# Designing a helical minibinder against LptE

The target is LptE, a bacterial lipoprotein involved in assembling lipopolysaccharide at the outer membrane. Its binding site is an arginine-rich surface of helices and loops, interspersed with hydrophobic side chains.

Target sequence: MKSGHDTTRRRLLLAGLATFGLAGCGFHLRGQLDMPFKRAYLNANRNERFMNRIARQLEINGVVLTERLNEADVSIRLFNIKRERDILSLNRAGKAREYRLVTTLSFAVERADGTTVRPAERISVRRDVTYDDTQLLAKDQEEAMLYRDMEDDIAQQLVRRLAAIKLDASAAQ

Starting binder, 64 residues: GIIRIIIRQILQTRVDILERIQERLQREQAENGHENDHEREENERMLRMVYRMIVFIEMLLQQL

Folding the sequences together gives this model.
Amino acid sequence: MKSGHDTTRRRLLLAGLATFGLAGCGFHLRGQLDMPFKRAYLNANRNERFMNRIARQLEINGVVLTERLNEADVSIRLFNIKRERDILSLNRAGKAREYRLVTTLSFAVERADGTTVRPAERISVRRDVTYDDTQLLAKDQEEAMLYRDMEDDIAQQLVRRLAAIKLDASAAQ
Amino acid sequence: GIIRIIIRQILQTRVDILERIQERLQREQAENGHENDHEREENERMLRMVYRMIVFIEMLLQQL
Repeated sequence: MKSGHDTTRRRLLLAGLATFGLAGCGFHLRGQLDMPFKRAYLNANRNERFMNRIARQLEINGVVLTERLNEADVSIRLFNIKRERDILSLNRAGKAREYRLVTTLSFAVERADGTTVRPAERISVRRDVTYDDTQLLAKDQEEAMLYRDMEDDIAQQLVRRLAAIKLDASAAQ
Repeated sequence: GIIRIIIRQILQTRVDILERIQERLQREQAENGHENDHEREENERMLRMVYRMIVFIEMLLQQL
């Protein structure tokens, strides 16, 4: 029976989370990437959804995110974040029929002393969209969902590239 | 199996809800950041808890 009472719904949500938390601890983490560093300083605004997702992906893979650079093995800098829309095709009336969404992120990795580990690299993700002029409001909502999916894709790609880094232990000094 | 798909859907829905709560709390923190230290500290605790819950659920999703 749904009464529309916010307090009742909040209690049900909290109870569900608590029950889930009590039941959920039997799993060994399979598929976790073997990261070449343990502690990282993430140079990014972690309150932004895209940056927050990247931070979560790093922690899921066993990286400890430090508050200060001098506590970290590496510094990860995120920059040049762009969202673009390109027209791919037109109909006979000259209106856009298909377009491509592109999200781009650049990152660089340095040791805490400033020594370059990976020079700036770029990750680009794209999605193609078919234009439908009868559903203009639904188009805006679909586009926002696609950009969120693209950001999640970039976060996963970034972690994979970070996992591939080779750190020379003798050079850490 | 079909049970795994259902569990995945339930967990993904929980992450989506928690992300919306996180966004709301972040907006509240930006709007109220200097006026009430007690409310700010409580908001920060809630943000940390929500963040840890999301990470935990995403770890479970990775195992499915």

All structures and changes in binding described here come from computation, not experiment.

In the starting model, the binder's second helix supplies most of the interface. Its Y51, I54, V55 and E58 surround target R56, while its F56, M59 and Q63 reach toward target F20, L29 and R30. From the first helix, binder E19 also meets target R56. Each mutant is made from, and compared with, the best design so far, called the reference.

## 1. Mutant V55I, E58R

As far as binding the target goes, V55I with E58R is predicted to be severely detrimental. In the reference, binder V55 rests against target R56, and binder E58 forms a salt bridge with it. The mutant cannot be placed reliably. Putting one arginine beside another is a plausible cause, although this pairing does not separate the edits.

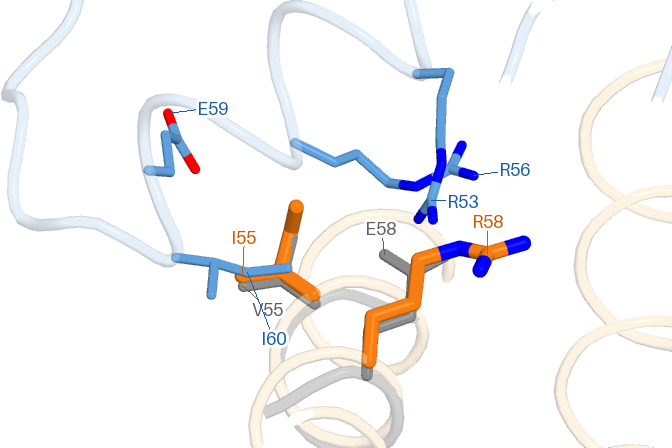
E58R and V55I are overlaid on the reference pose near target R53, R56, E59 and I60, with old side chains gray, new ones orange and target residues blue. Dashes in these pictures mark polar contacts in a single prediction; some don't hold up in repeat predictions, and the text doesn't count them.

## 2. Mutant E58D

Where E58D is made, the binder's computed affinity falls steeply, and its position becomes uncertain. Aspartate keeps the charge but is one methylene shorter. Binder E58 both pairs with target R56 and lies against it and I60, so reach appears to matter as well as charge.

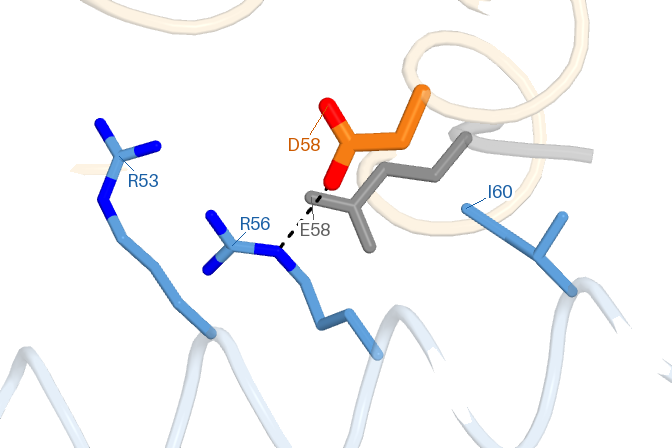
E58D is shown with target R53, R56 and I60.

## 3. Mutant E19P

The prediction marks E19P as probably a much worse binder, and no dependable binding mode emerges. Proline removes the carboxylate that pairs with target R56. It also lacks the backbone amide hydrogen that a helix needs, so distortion of the binder's first helix may add to the loss.

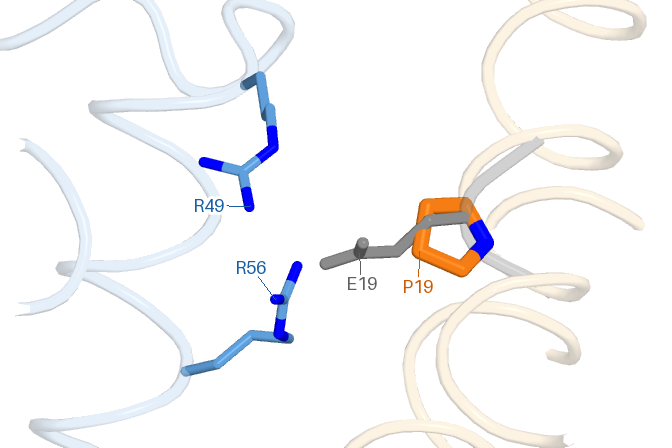
E19P is overlaid on the reference pose beside target R49 and R56.

## 4. Mutant Y51N

Seemingly, the Y51N mutant's modelled affinity is far lower than that of the reference. Binder Y51 spreads across target N52, R56 and E59 and hydrogen bonds to E59. Asparagine can form hydrogen bonds but offers little surface, which may be why the mutant finds no clear placement.

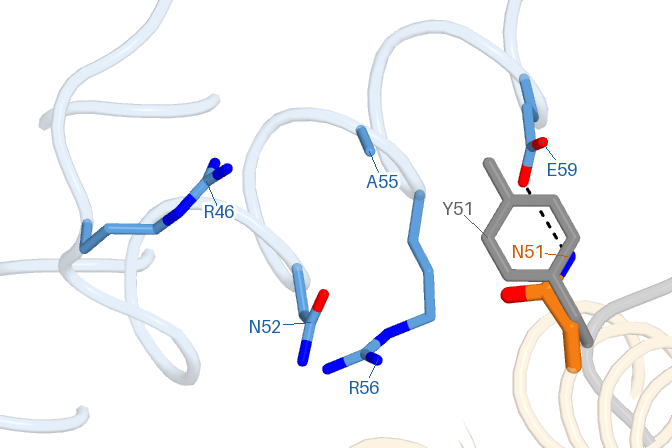
Y51N is shown among target R46, N52, A55, R56 and E59.

## 5. Mutant E19Q, Y51L, R52K

For binding, the combination of E19Q, Y51L and R52K is computed to be strongly detrimental. Glutamine neutralizes a partner of target R56, leucine cannot hydrogen bond to target E59, and lysine changes the group that forms a salt bridge with E59. The resulting complex is too uncertain to show which change matters most.

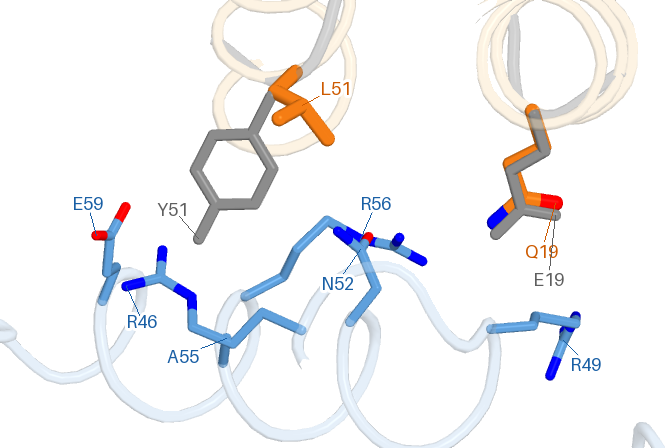
Y51L and E19Q are overlaid on the reference pose near target R49, N52, R56 and E59.

## 6. Mutant Y51F, E58D

With Y51F and E58D in place, predicted affinity plainly slips. Phenylalanine keeps the ring but lacks the hydroxyl that can bond to target E59, and aspartate again shortens a partner of target R56. The pose is unreliable, and since E58D alone fares even worse, this mutant does not establish a cost for losing the hydroxyl.

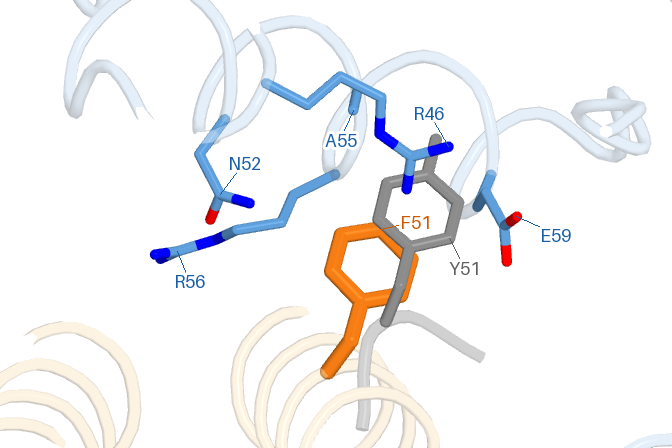
Y51F is shown with target N52, A55, R56 and E59.

## 7. Mutant Q22A

By computation, Q22A probably makes a far worse binder, with no well-defined pose. Binder Q22, on the first helix, only grazes target N52 and R56. Alanine removes most of the side chain, but such faint contacts do not explain so large a loss.

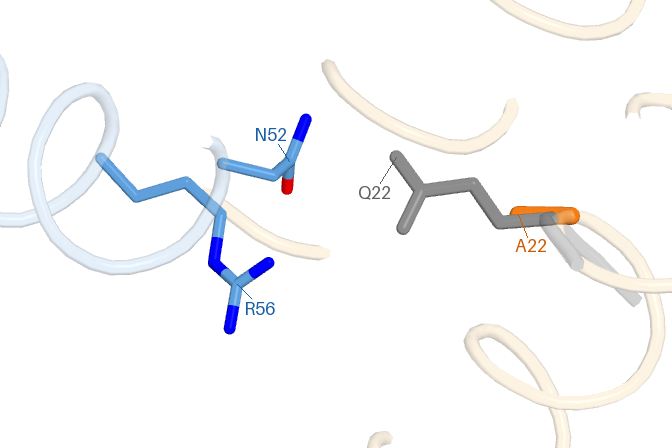
Q22A is overlaid on the reference pose beside target N52 and R56.

## 8. Mutant I54T, E58V, M59I

The mutant carrying I54T, E58V and M59I appears to have much lower computed affinity than the reference. Threonine offers target R56 less nonpolar surface, valine cannot form the salt bridge to it, and isoleucine replaces a flexible methionine that reaches target L29 and I60. All three newcomers branch near the backbone, which can disfavor a helix. No trustworthy pose remains to apportion the loss.

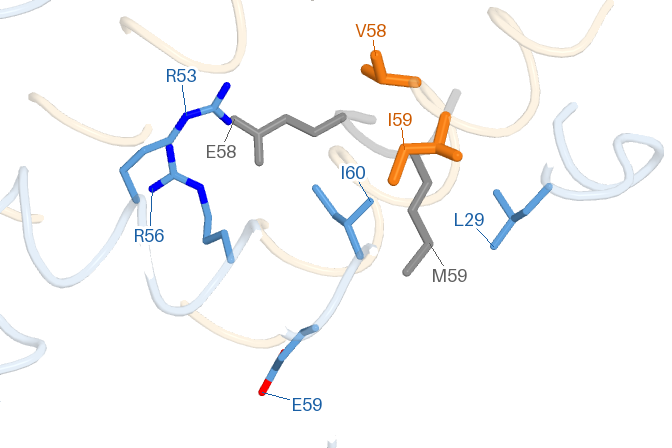
E58V and M59I are overlaid on the reference pose near target L29, R56 and I60.

## 9. Mutant V55I

In terms of target binding, V55I alone is predicted to be beneficial, and this mutant becomes the reference. Isoleucine keeps valine's contact with target R56 and extends to E59, suggesting that the added carbon fills spare room. Nearby, binder Q22 gains a hydrogen bond to target N52, and binder Y51 one to target R46. This result points to E58R as the damaging edit in the first mutant.

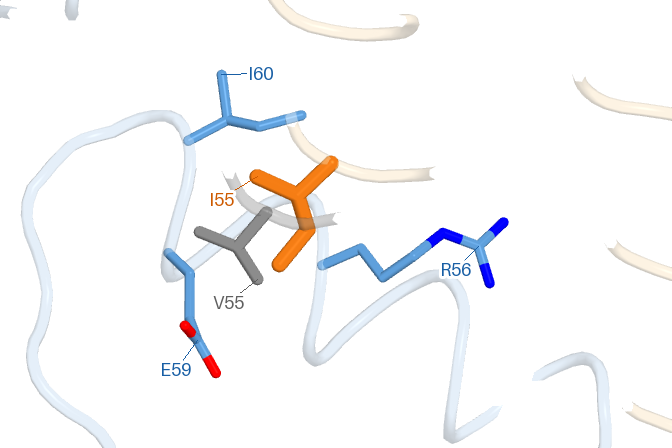
V55I is shown against target R56, E59 and I60.

## 10. Mutant Y51H

Once Y51H is made, modelled affinity drops sharply and the binder cannot be located with any certainty. The reference's Y51 hydrogen bonds to target R46 and E59 while covering N52 and R56. Histidine is also aromatic and polar, but its smaller ring probably cannot span this patch.

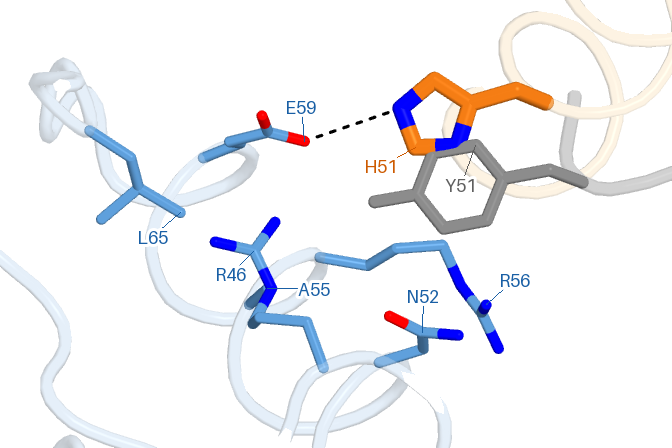
Y51H is shown among target R46, N52, R56 and E59.

## 11. Mutant R20D

The model rates R20D as probably a better binder, and the edit is carried forward. Binder R20 has no persistent partner on the target, whereas aspartate forms a salt bridge with target R49. Binder E19 also settles against R49, and binder Q62 hydrogen bonds to the backbone of target G31. Reversing the charge likely suits this basic surface.

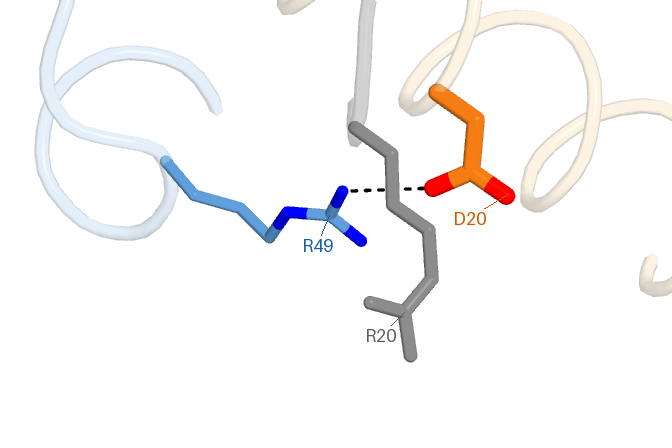
R20D is shown beside target R49.

## 12. Mutant A30E, Y51W, I54L

Compared with the reference, the A30E, Y51W and I54L mutant seems to have higher predicted affinity, so all three edits are kept. Glutamate hydrogen bonds to target N47, where alanine had no lasting contact. Tryptophan preserves tyrosine's contacts, including the hydrogen bond to target E59, and adds target A55. Leucine stays against target R56.

Elsewhere, binder Q12, I55 and F56 gain contacts with target R148, I60 and A23, respectively, while binder Q22, Q26 and R52 lose interactions with target N52, N47 and E59. The broader ring is a plausible contributor, but no edit can be credited individually.

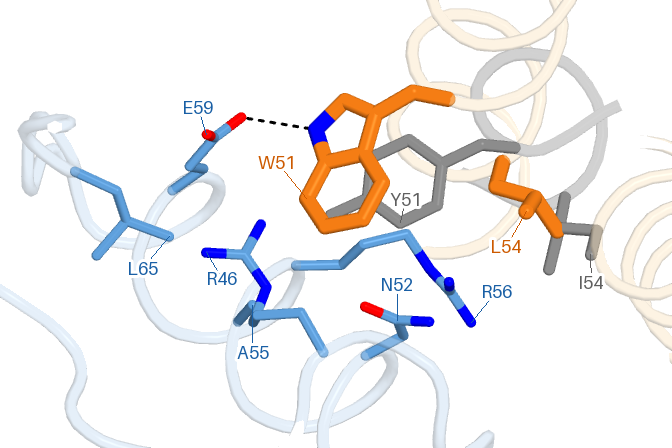
Y51W and I54L are shown near target N52, A55, R56 and E59.

## 13. Mutant W51N

As regards binding, W51N is expected to be highly detrimental. Asparagine keeps the hydrogen bond to target E59 but gives up the ring's coverage of that patch. The binder shifts: its Q62 gains a hydrogen bond to target Q57, but its M49, M53 and F56 leave target L17, F20 and A23. The bond to E59 thus seems insufficient without a large ring.

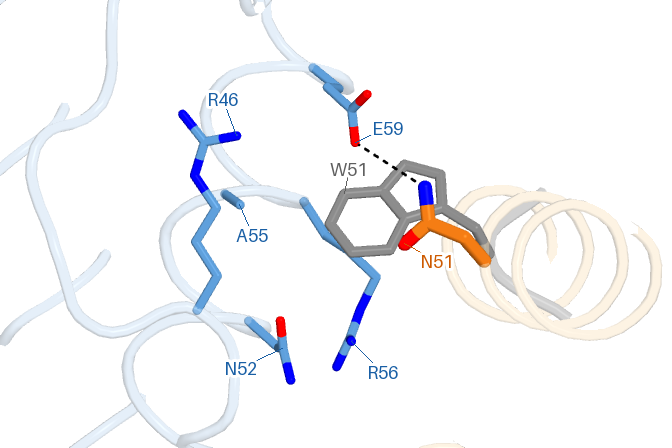
W51N is shown among target N52, A55, R56 and E59.

## 14. Mutant L18N, E28K, Q62R

When L18N, E28K and Q62R are introduced, computed affinity plunges and no credible pose results. Binder L18 and E28 have no regular target contacts in the reference, and binder Q62 only brushes target Q32, Q57 and I60, so lost contacts explain little. Added positive charge may be repelled by the target, or asparagine may destabilize the binder's first helix.

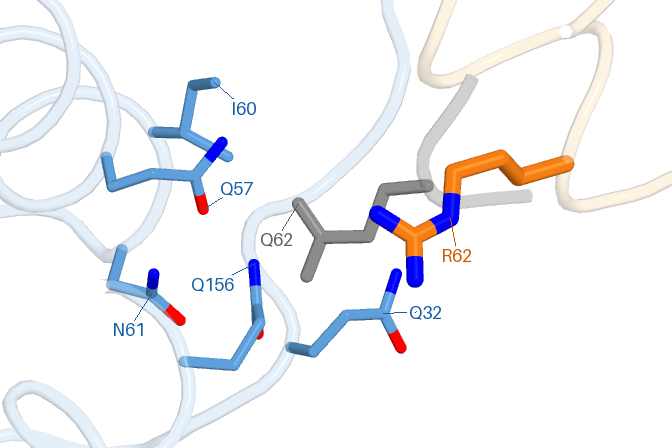
Q62R is overlaid on the reference pose near target Q32, Q57 and I60.

## 15. Mutant D16A, E19T, L60M

Together, D16A, E19T and L60M are predicted to give a much worse binder. Alanine loses binder D16's salt bridge with target R148. Threonine still touches target R49 but loses binder E19's salt bridges with R49, R53 and R56. Methionine drops leucine's contact with target F27.

Binder Q22 gains a hydrogen bond to target R56, but binder Q12, M53 and F56 lose contacts. Removing the acids is the likeliest explanation, though the edits are not separated.

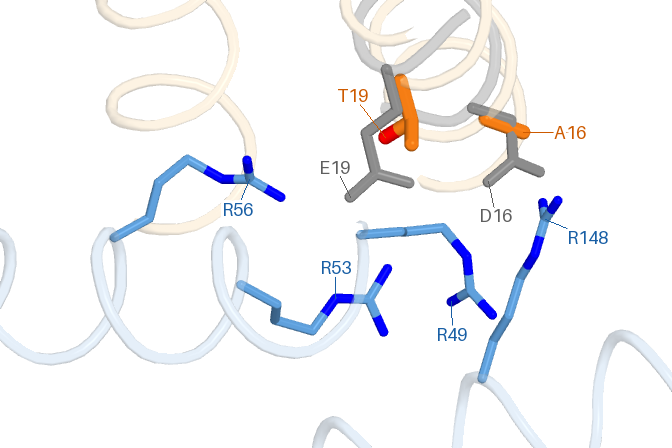
E19T and D16A are shown with target R49, R53, R56 and R148.

## 16. Mutant E28T, E42Y, I55D

Apparently, the E28T, E42Y and I55D mutant's modelled affinity is far below that of the reference, and its placement is unresolved. Neither binder glutamate consistently contacts the target, whereas binder I55 lies against target R56 and I60. I55D is therefore the main suspect: even beside an arginine, this position seems to need nonpolar bulk.

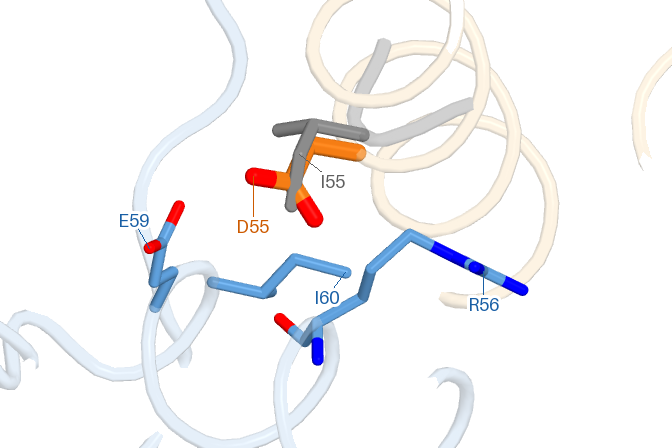
I55D is overlaid on the reference pose near target R56, E59 and I60.

## 17. Mutant Q22F, Q62N

As far as predicted binding goes, Q22F with Q62N is beneficial, and both edits are retained. The shorter asparagine turns binder Q62's glancing contacts into a hydrogen bond with target Q57. Phenylalanine only skims target N52, and binder M49, M53 and F56 lose their contacts with target L17, F20 and A23. The new bond may help, but the contacts explain the gain only partly, and neither edit is tested alone.

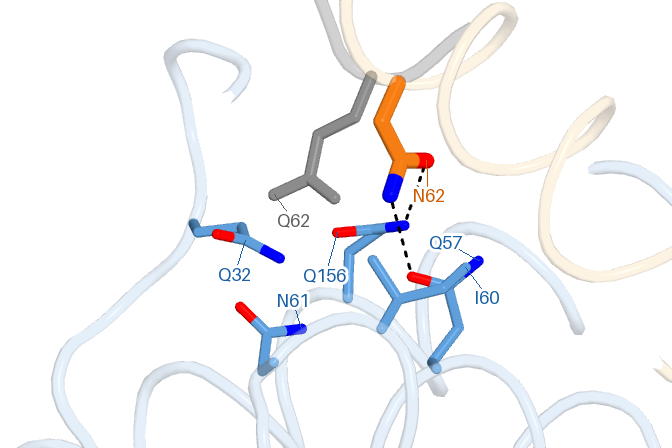
Q62N is shown near target Q32, Q57, I60 and N61.

## The final design and what LptE wants

The best design carries R20D, Q22F, A30E, Y51W, I54L, V55I and Q62N. It is predicted to bind far better than the starting design, and its interface is modelled with confidence.

Final sequence: GIIRIIIRQILQTRVDILEDIFERLQREQEENGHENDHEREENERMLRMVWRMLIFIEMLLNQL

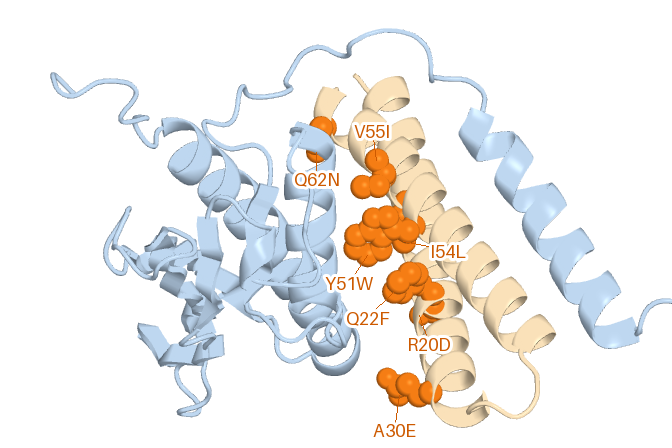
The final complex is shown with the target pale blue, the binder pale orange and side chains that differ from the start as orange spheres.

The predictions favor a binder that encloses target R56 with its second helix. Binder position 51 suits a large ring able to hydrogen bond to target E59, such as tryptophan or tyrosine. Positions 54 and 55 suit aliphatic side chains, with isoleucine preferred to valine at 55, and position 58 needs the charge and reach of glutamate.

On the first helix, the predictions favor acids facing the target's arginines. In the final model, binder D16, E19, D20 and E23 engage the cluster of target R49, R53, R56 and R148, and binder E28 pairs with target R10. Around this core, binder M46, M53, F56 and M59 supply nonpolar contacts near target L14, L17, G21 and L29, while binder N62 and Q63 hydrogen bond to target Q57 and the R30 backbone.

The predictions disfavor shortening or reversing the acid at binder position 58, smaller polar residues at 51, proline at 19 and alanine at 22. Less certainly, because the evidence comes from combined edits, they also argue against removing the acids at 16 and 19, placing a charge at 55, or adding positive charge near this already basic site.